The target is a YolD-like family protein from Staphylococcus, or possibly one domain of it. Its site combines a helix of charged, polar and oily side chains with a largely hydrophobic patch nearby.

Target sequence: MLKNKTKQKSLHFKIMNNEPATVEYWQAGYFQQIQSSIRKIDILNNRLLLAMENEIAEIPMSQITQIH

Starting minibinder, 78 residues: NKLEAIYKKALKRVDSMPISPKQRKEAREAVDDEYEVAKEVKKELGLSDESEDAPFFFQLFGFLLLFMINQIIRNNSQ

The predicted pose of the binder on its target:
Amino acid sequence: MLKNKTKQKSLHFKIMNNEPATVEYWQAGYFQQIQSSIRKIDILNNRLLLAMENEIAEIPMSQITQIH
Amino acid sequence: NKLEAIYKKALKRVDSMPISPKQRKEAREAVDDEYEVAKEVKKELGLSDESEDAPFFFQLFGFLLLFMINQIIRNNSQ
């Protein structure tokens, strides 16, 4: 998460406009990076659902290190 | 209003957590900053509470609040 208000605002607009965001996360000991649109948020289970061409990737909040 | 309700819930969460005064201050500031950003974004997008995109916008705001709180705690716990 970026502390700069301009960057925070840009991220909000990017996601609301269905523009690809970069999600950095750890999975099974591997640092990974995905650039995709965020189309759904499972707030009850704290997961991001990324809309990829042929599948939906679900990333738990606890594994996310940065979104930009 | 819905945005304010989510904000107040996040502040209540921060205040109830067993964290240091420094972590609590930092988390409150981050929550305040994100609330101001969310208000600006909602206005600039022209969203009302009845907008089709409003539910997603509120979920995004809630998610980012919780994410920021957890990041602050994680960074200061190690």

The binder's second helix lies along target Lys5 to Met16, while its third reaches across target Met16, Ile41 and Met61. Every structure and effect described here is computed, and none is measured. Swaps are always in the binder, and each design is built on and compared with the best so far, the baseline.

## Design 1

What comes of changing glutamate 40 to aspartate, glutamate 44 to arginine and leucine 60 to isoleucine? Both glutamates form salt bridges with target Lys9, and Leu60 rests on target Ile15, Met16 and Ile41.

The design ranks far worse. Asp40 keeps its bridge and Ile60 its packing, but Arg44 puts a positive charge beside target Lys9. Repulsion is a plausible contributor.

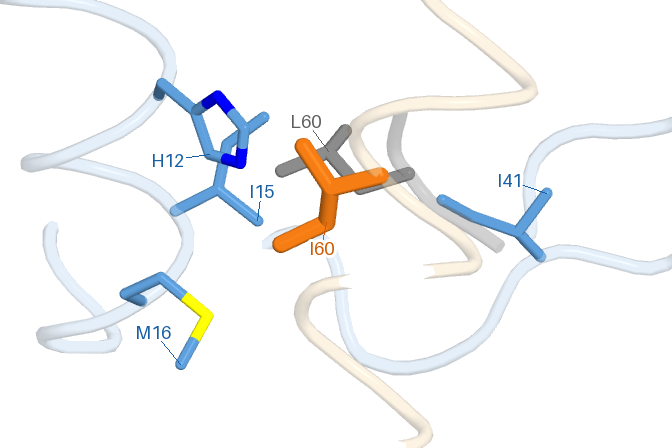
Leucine 60 to isoleucine, with the old side chain gray, the new one orange, and target His12, Ile15, Met16 and Ile41 blue. The close-ups each come from a single predicted structure, whose polar contacts are dashed; the text goes by what most predictions agree on, which may be fewer bonds.

## Design 2

How do leucine 45 to methionine and leucine 60 to valine fare? Leu45 covers target Phe13 and Met16, and Leu60 spans target Ile15, Met16 and Ile41.

The pair is predicted to be damaging. Both replacements keep those partners, but binder Val41, Phe56 and Gln59 each lose a contact, so shape may matter as well as oiliness.

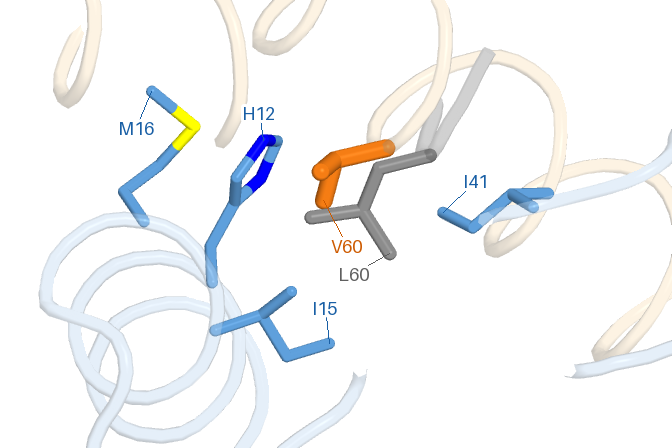
Leucine 60 to valine, beside target His12, Ile15, Met16 and Ile41.

## Design 3

What about glutamate 40 to glutamine with phenylalanine 56 to glutamate? Glu40 pairs with target Lys9, while the ring lies against target Ile15, Met16, Lys40 and Ile41.

This ranks far worse. Neutral Gln40 loses the salt bridge, and Glu56 retains only target Met16. Either loss could contribute, and this design cannot separate them.

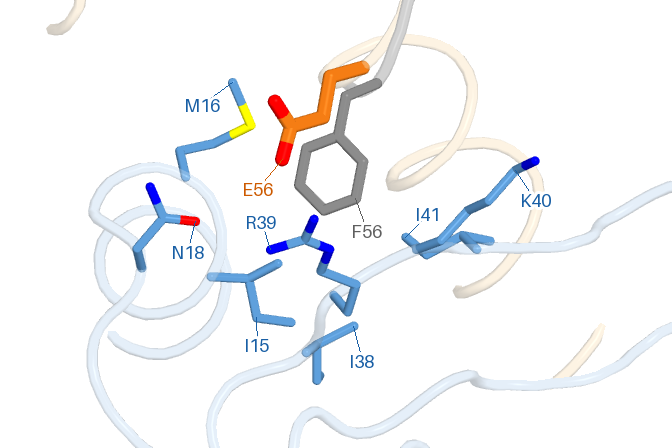
Phenylalanine 56 to glutamate, near target Ile15, Met16, Lys40 and Ile41.

## Design 4

What follows from glutamate 34 to threonine and glutamine 59 to aspartate? Glu34 hydrogen-bonds to target His12, and Gln59 leans on target Ile41.

The pair is predicted to be advantageous and enters the baseline. Thr34 touches and hydrogen-bonds to target Gln8, while Asp59 meets target Ile41 and Ile43. Shorter side chains may fit more closely, though neither swap can be credited alone.

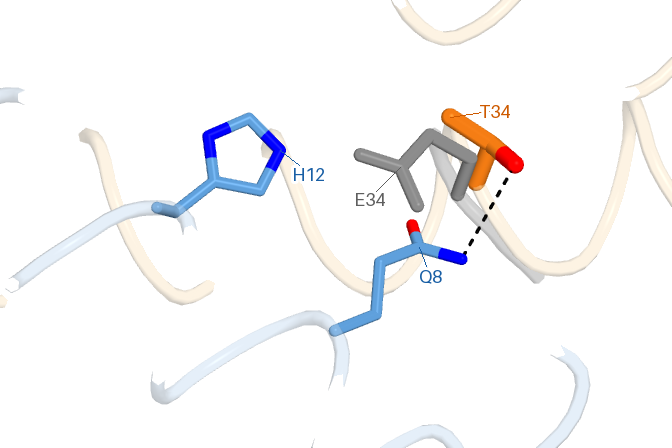
Glutamate 34 to threonine, with target Gln8 and His12.

## Design 5

How does the binder take aspartate 53 to arginine, leucine 64 to phenylalanine and leucine 66 to arginine? Asp53 grazes target Met16, and the leucines touch target His12 and Met61 respectively.

The swaps are predicted to be tolerated, and the baseline stays. Arg53 hydrogen-bonds to the target backbone at Met16, and Arg66 to target Asn46 and the Ile43 backbone. Phe64 spreads along the target helix. These added contacts leave the unchanged ranking unexplained.

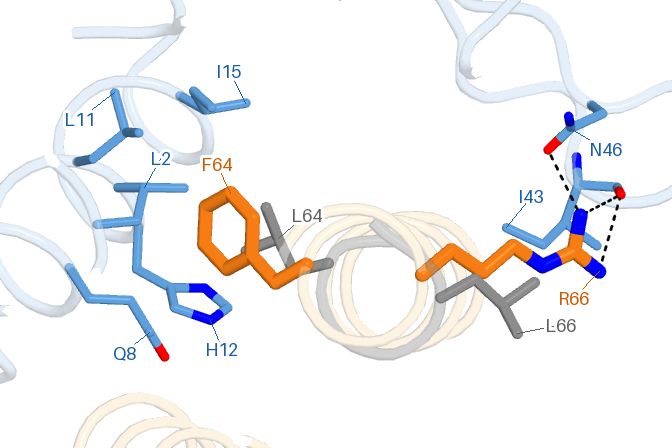
Leucine 64 to phenylalanine and leucine 66 to arginine, with target Gln8, His12, Ile43 and Asn46.

## Design 6

What happens with phenylalanine 56 to valine, phenylalanine 57 to leucine and aspartate 59 to valine? Both rings touch target Met16, Phe56 also reaches target Ile15, Lys40 and Ile41, and Asp59 meets target Ile41 and Ile43.

The result ranks far worse. Val56 and Leu57 touch only target Met16, and Val59 moves to target Ile38 and Lys40. The binder sits differently, perhaps because both rings are removed together.

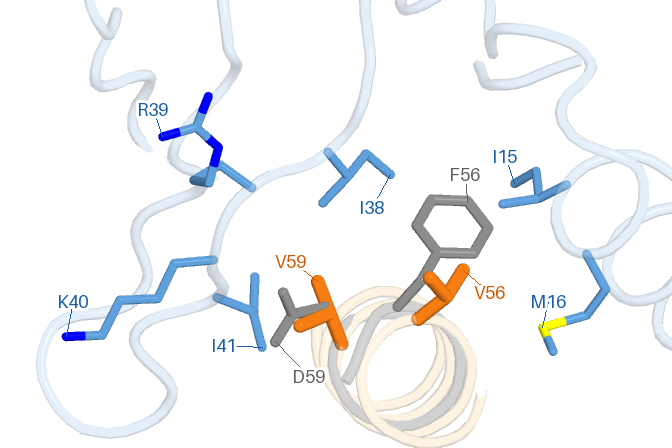
Phenylalanine 56 to valine and aspartate 59 to valine near target Met16, Ile38 and Lys40, with the old binder overlaid on the new pose.

## Design 7

Where do leucine 45 to lysine and aspartate 59 to glutamine lead? Leu45 lies on target Phe13 and Met16, and Asp59 on target Ile41 and Ile43.

The design ranks worse. Lys45 gains a hydrogen bond to target Asn17 but leaves Met16, and Gln59 loses target Ile43. The new bond may not repay the lost packing.

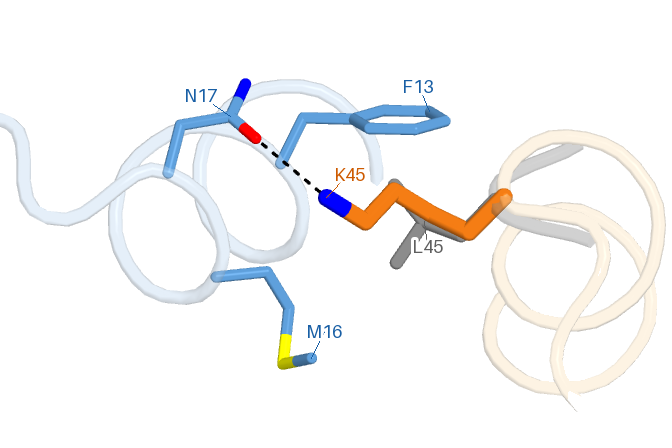
Leucine 45 to lysine, beside target Phe13, Met16 and Asn17.

## Design 8

What if aspartate 33 to methionine accompanies aspartate 53 to arginine and leucine 66 to arginine? Asp33 touches target Lys5, Asp53 skims target Met16, and Leu66 meets target Met61.

This ranks better, and all three are carried forward. Met33 extends along target Lys3, Asn4 and Lys5, and the arginines repeat their hydrogen bonds. Comparison with design 5 suggests that Met33 helps, although keeping binder Leu64 could also matter.

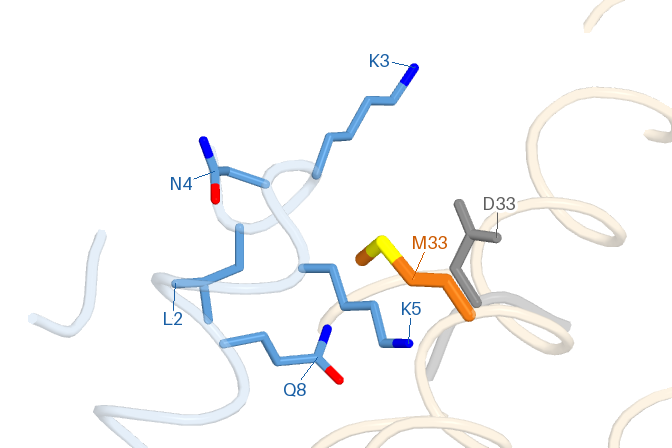
Aspartate 33 to methionine, along target Lys3, Asn4 and Lys5.

## Design 9

What is the effect of glutamate 40 to leucine and phenylalanine 57 to glutamate? Glu40 now bridges target Lys5 and Lys9, and Phe57 covers target Met16.

The pair is predicted to be severely damaging, and the binder cannot be placed reliably. Removing salt bridges while setting a charge against an oily residue is a possible cause.

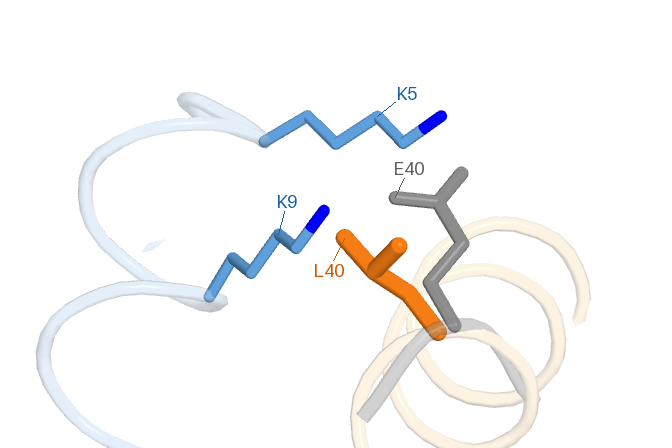
Glutamate 40 to leucine near target Lys5 and Lys9, overlaid on the earlier design's pose.

## Design 10

How about glycine 62 to arginine and asparagine 70 to leucine? The old residues only brush target Ile43 and Met61 respectively.

The swaps are predicted to be advantageous, and both join the baseline. Arg62 lies against target Ile43, and Leu70 against target Met61. Together they probably cover more hydrophobic surface, since even arginine has an oily stem.

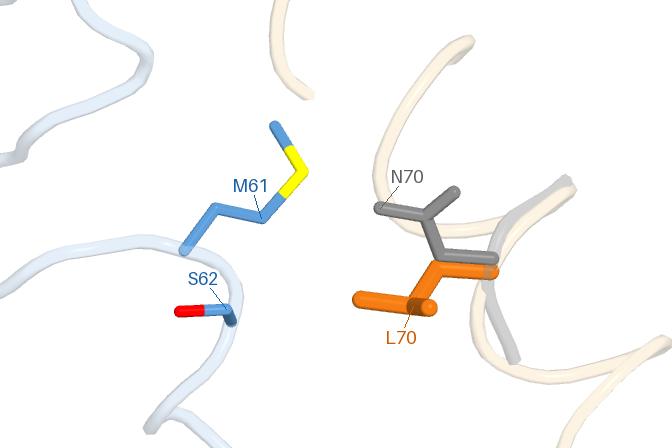
Asparagine 70 to leucine, beside target Met61 and Ser62.

## Design 11

What do alanine 38 to lysine and glutamate 44 to threonine bring? Ala38 scarcely reaches target His12, while Glu44 pairs with target Lys9 and touches Phe13.

The design ranks worse. Lys38 meets target His12, and Thr44 keeps target Phe13 but loses the salt bridge. A more positive binder face probably suits this lysine-rich helix poorly.

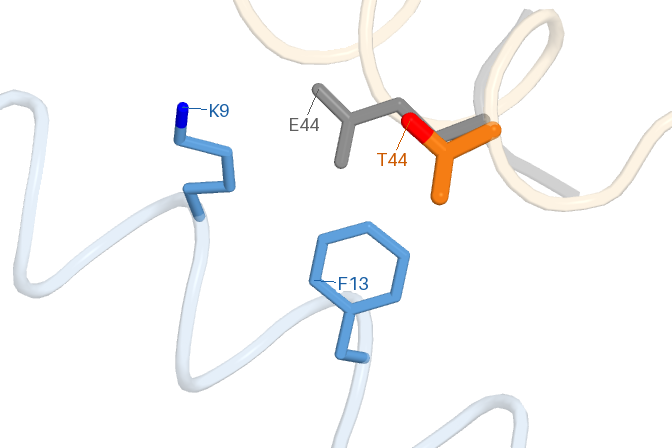
Glutamate 44 to threonine, with target Lys9 and Phe13.

## Design 12

What results from arginine 53 to glycine and arginine 66 to leucine? The arginines hydrogen-bond to the target backbone at Met16 and Ile43, and Arg66 also to target Asn46.

The change is predicted to be damaging. Gly53 hardly reaches the target, and Leu66 keeps only target Met61, suggesting that at least one arginine makes useful contacts.

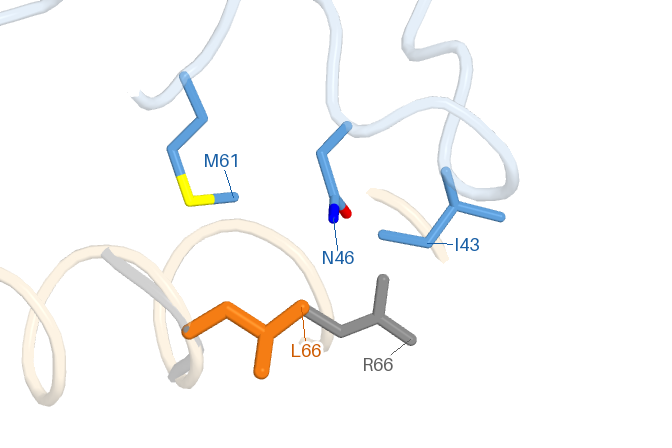
Arginine 66 to leucine, near target Ile43, Asn46 and Met61.

## Design 13

How do threonine 34 to serine and phenylalanine 56 to methionine compare with the baseline? Thr34 bonds to target Gln8, and Phe56 contacts target Ile15, Met16, Lys40 and Ile41.

They rank about level and are not adopted. Ser34 preserves the hydrogen bond, and Met56 still spans target Met16 and Ile41, which may be enough.

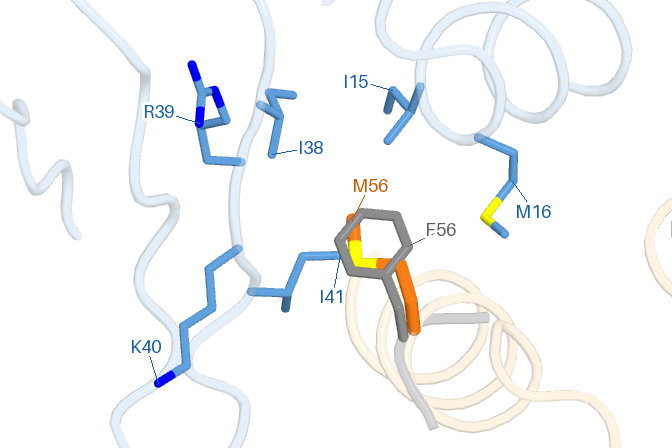
Phenylalanine 56 to methionine, among target Ile15, Met16, Lys40 and Ile41.

## Design 14

What comes of valine 37 to tyrosine, phenylalanine 57 to valine and aspartate 59 to valine? Val37 nestles among target Lys5, Gln8 and Lys9, Phe57 touches target Met16, and Asp59 meets target Ile41 and Ile43.

The design ranks far worse, with no dependable arrangement of the complex. Tyrosine may crowd the target helix, or the missing ring may matter, but no contacts are available to decide.

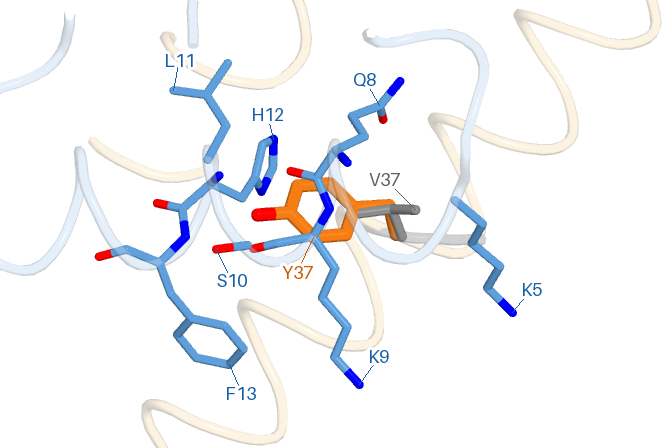
Valine 37 to tyrosine near target Lys5, Gln8 and Lys9, overlaid on the earlier design's pose.

## Design 15

What about leucine 60 to asparagine and methionine 68 to glutamate? Leu60 sits among target His12, Ile15, Met16 and Ile41, and Met68 touches target Leu2.

These swaps are predicted to be damaging. Asn60 hydrogen-bonds to target His12 and Glu68 to target Gln8, but they let go of target Met16 and Leu2. Burying polar groups likely costs more than the bonds return.

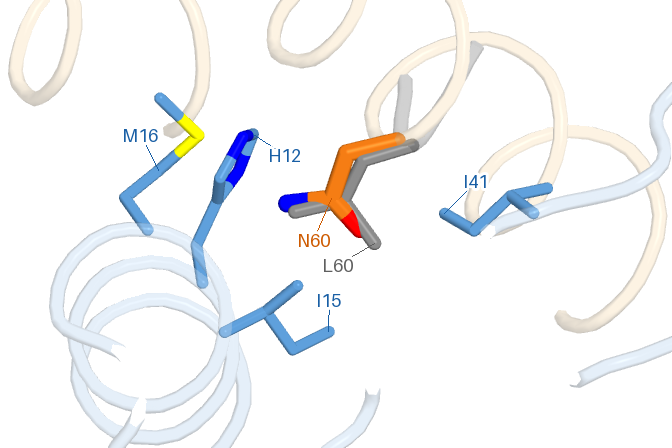
Leucine 60 to asparagine, among target His12, Ile15, Met16 and Ile41.

## Design 16

Where do phenylalanine 57 to tyrosine and phenylalanine 63 to leucine leave the binder? Phe57 rests on target Met16, and Phe63 on target Ile41, Ile43, Leu48 and Met61.

It ranks worse. Tyr57 adds a hydrogen bond to target His12, but Leu63 loses target Ile43 and Leu48. An underfilled patch is one likely reason, though the tyrosine may share the blame.

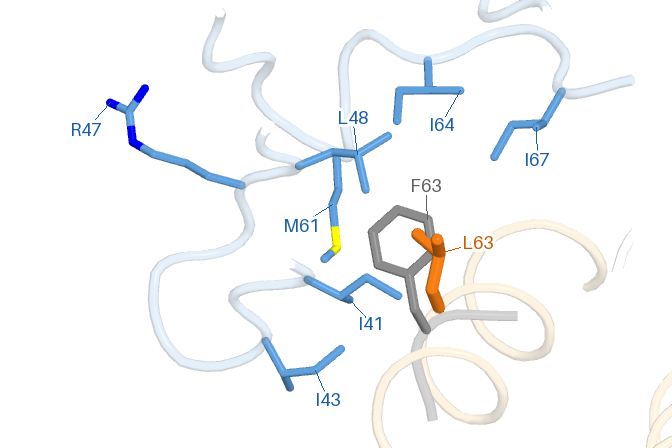
Phenylalanine 63 to leucine, with target Ile41, Ile43, Leu48 and Met61.

## Design 17

What follows glutamate 36 to glutamine, arginine 66 to glutamine and glutamine 71 to methionine? Glu36 grazes target Lys5, Arg66 bonds to target Ile43 and Asn46, and Gln71 to the target backbone at Thr65.

The set is predicted to be tolerated, leaving the baseline in place. Gln36 and Met71 make little contact, but Gln66 still bonds to target Asn46 and touches Met61, perhaps preserving what matters most there.

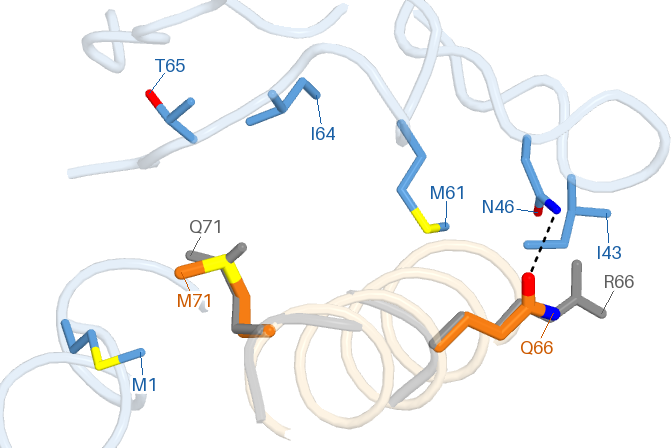
Arginine 66 to glutamine and glutamine 71 to methionine, with target Asn46, Met61 and Thr65.

## Design 18

How do threonine 34 to glutamine, phenylalanine 56 to glutamate and methionine 68 to aspartate fare? Thr34 bonds to target Gln8, Phe56 covers target Ile15, Met16, Lys40 and Ile41, and Met68 meets target Leu2.

The ranking is about the same, so the baseline stands. Gln34 bonds to target Gln8 and His12, while Glu56 keeps only target Met16 and Asp68 makes little contact. The extra bond may compensate, or the ring may be dispensable here, hinting that design 3 suffers from losing binder Glu40.

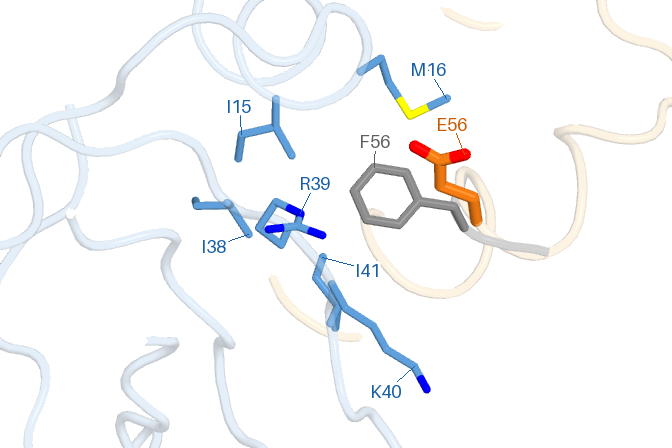
Phenylalanine 56 to glutamate, beside target Ile15, Met16, Lys40 and Ile41.

## Design 19

What happens with arginine 66 to valine and isoleucine 72 to tyrosine? Arg66 engages target Ile43, Asn46 and Met61, while Ile72 has no lasting target partner.

This ranks far worse. Val66 retains only target Met61, and Tyr72 reaches target Lys3. Lost hydrogen bonds and valine's low preference for helices may both contribute, though the tyrosine's part is unknown.

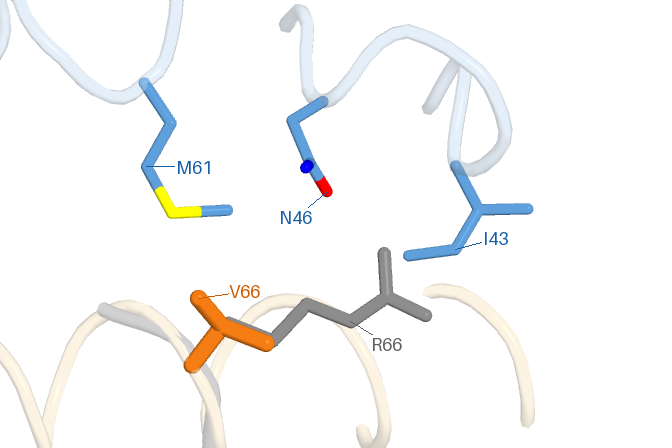
Arginine 66 to valine, near target Ile43, Asn46 and Met61.

## What the target wants

Design 10 is the best overall. It combines its own swaps with those of designs 4 and 8, ranks far better than the start, and has a confidently predicted interface.

Final sequence: NKLEAIYKKALKRVDSMPISPKQRKEAREAVDMTYEVAKEVKKELGLSDESERAPFFFDLFRFLLRFMILQIIRNNSQ

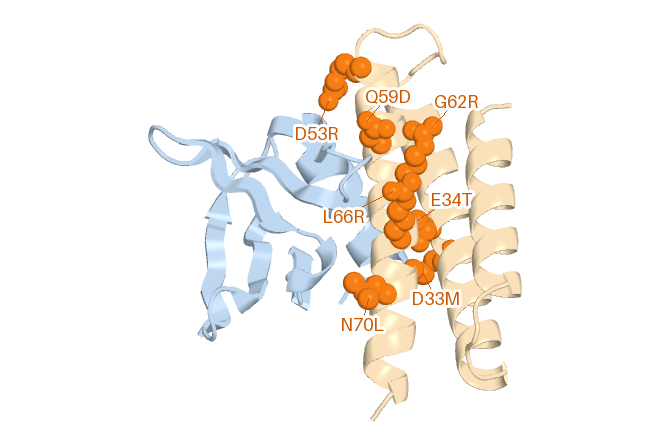
The final complex, with the target pale blue, the binder pale orange, and side chains that differ from the start as orange spheres.

Because the swaps come in groups, lessons about single positions are inferences. The predictions favor a hydrophobic center on the binder's third helix: Phe57 and Leu60 over target Met16, and Phe63 among target Ile41, Leu48 and Met61, flanked by binder Phe67. Around it, they favor Arg62 and Leu70 covering target Ile43 and Met61, and a long hydrogen-bonding residue at binder position 66, arginine or glutamine, reaching target Asn46.

On the second helix, they favor Glu40 and Glu44 facing the target's lysines, Met33 along its N-terminal stretch, a compact Val37, and a partner for target Gln8 at binder position 34. Binder positions 56 and 71 appear more forgiving. The changes to avoid are removing or reversing those negative charges, shrinking the central side chains or making them polar, and putting a purely oily residue at binder position 66.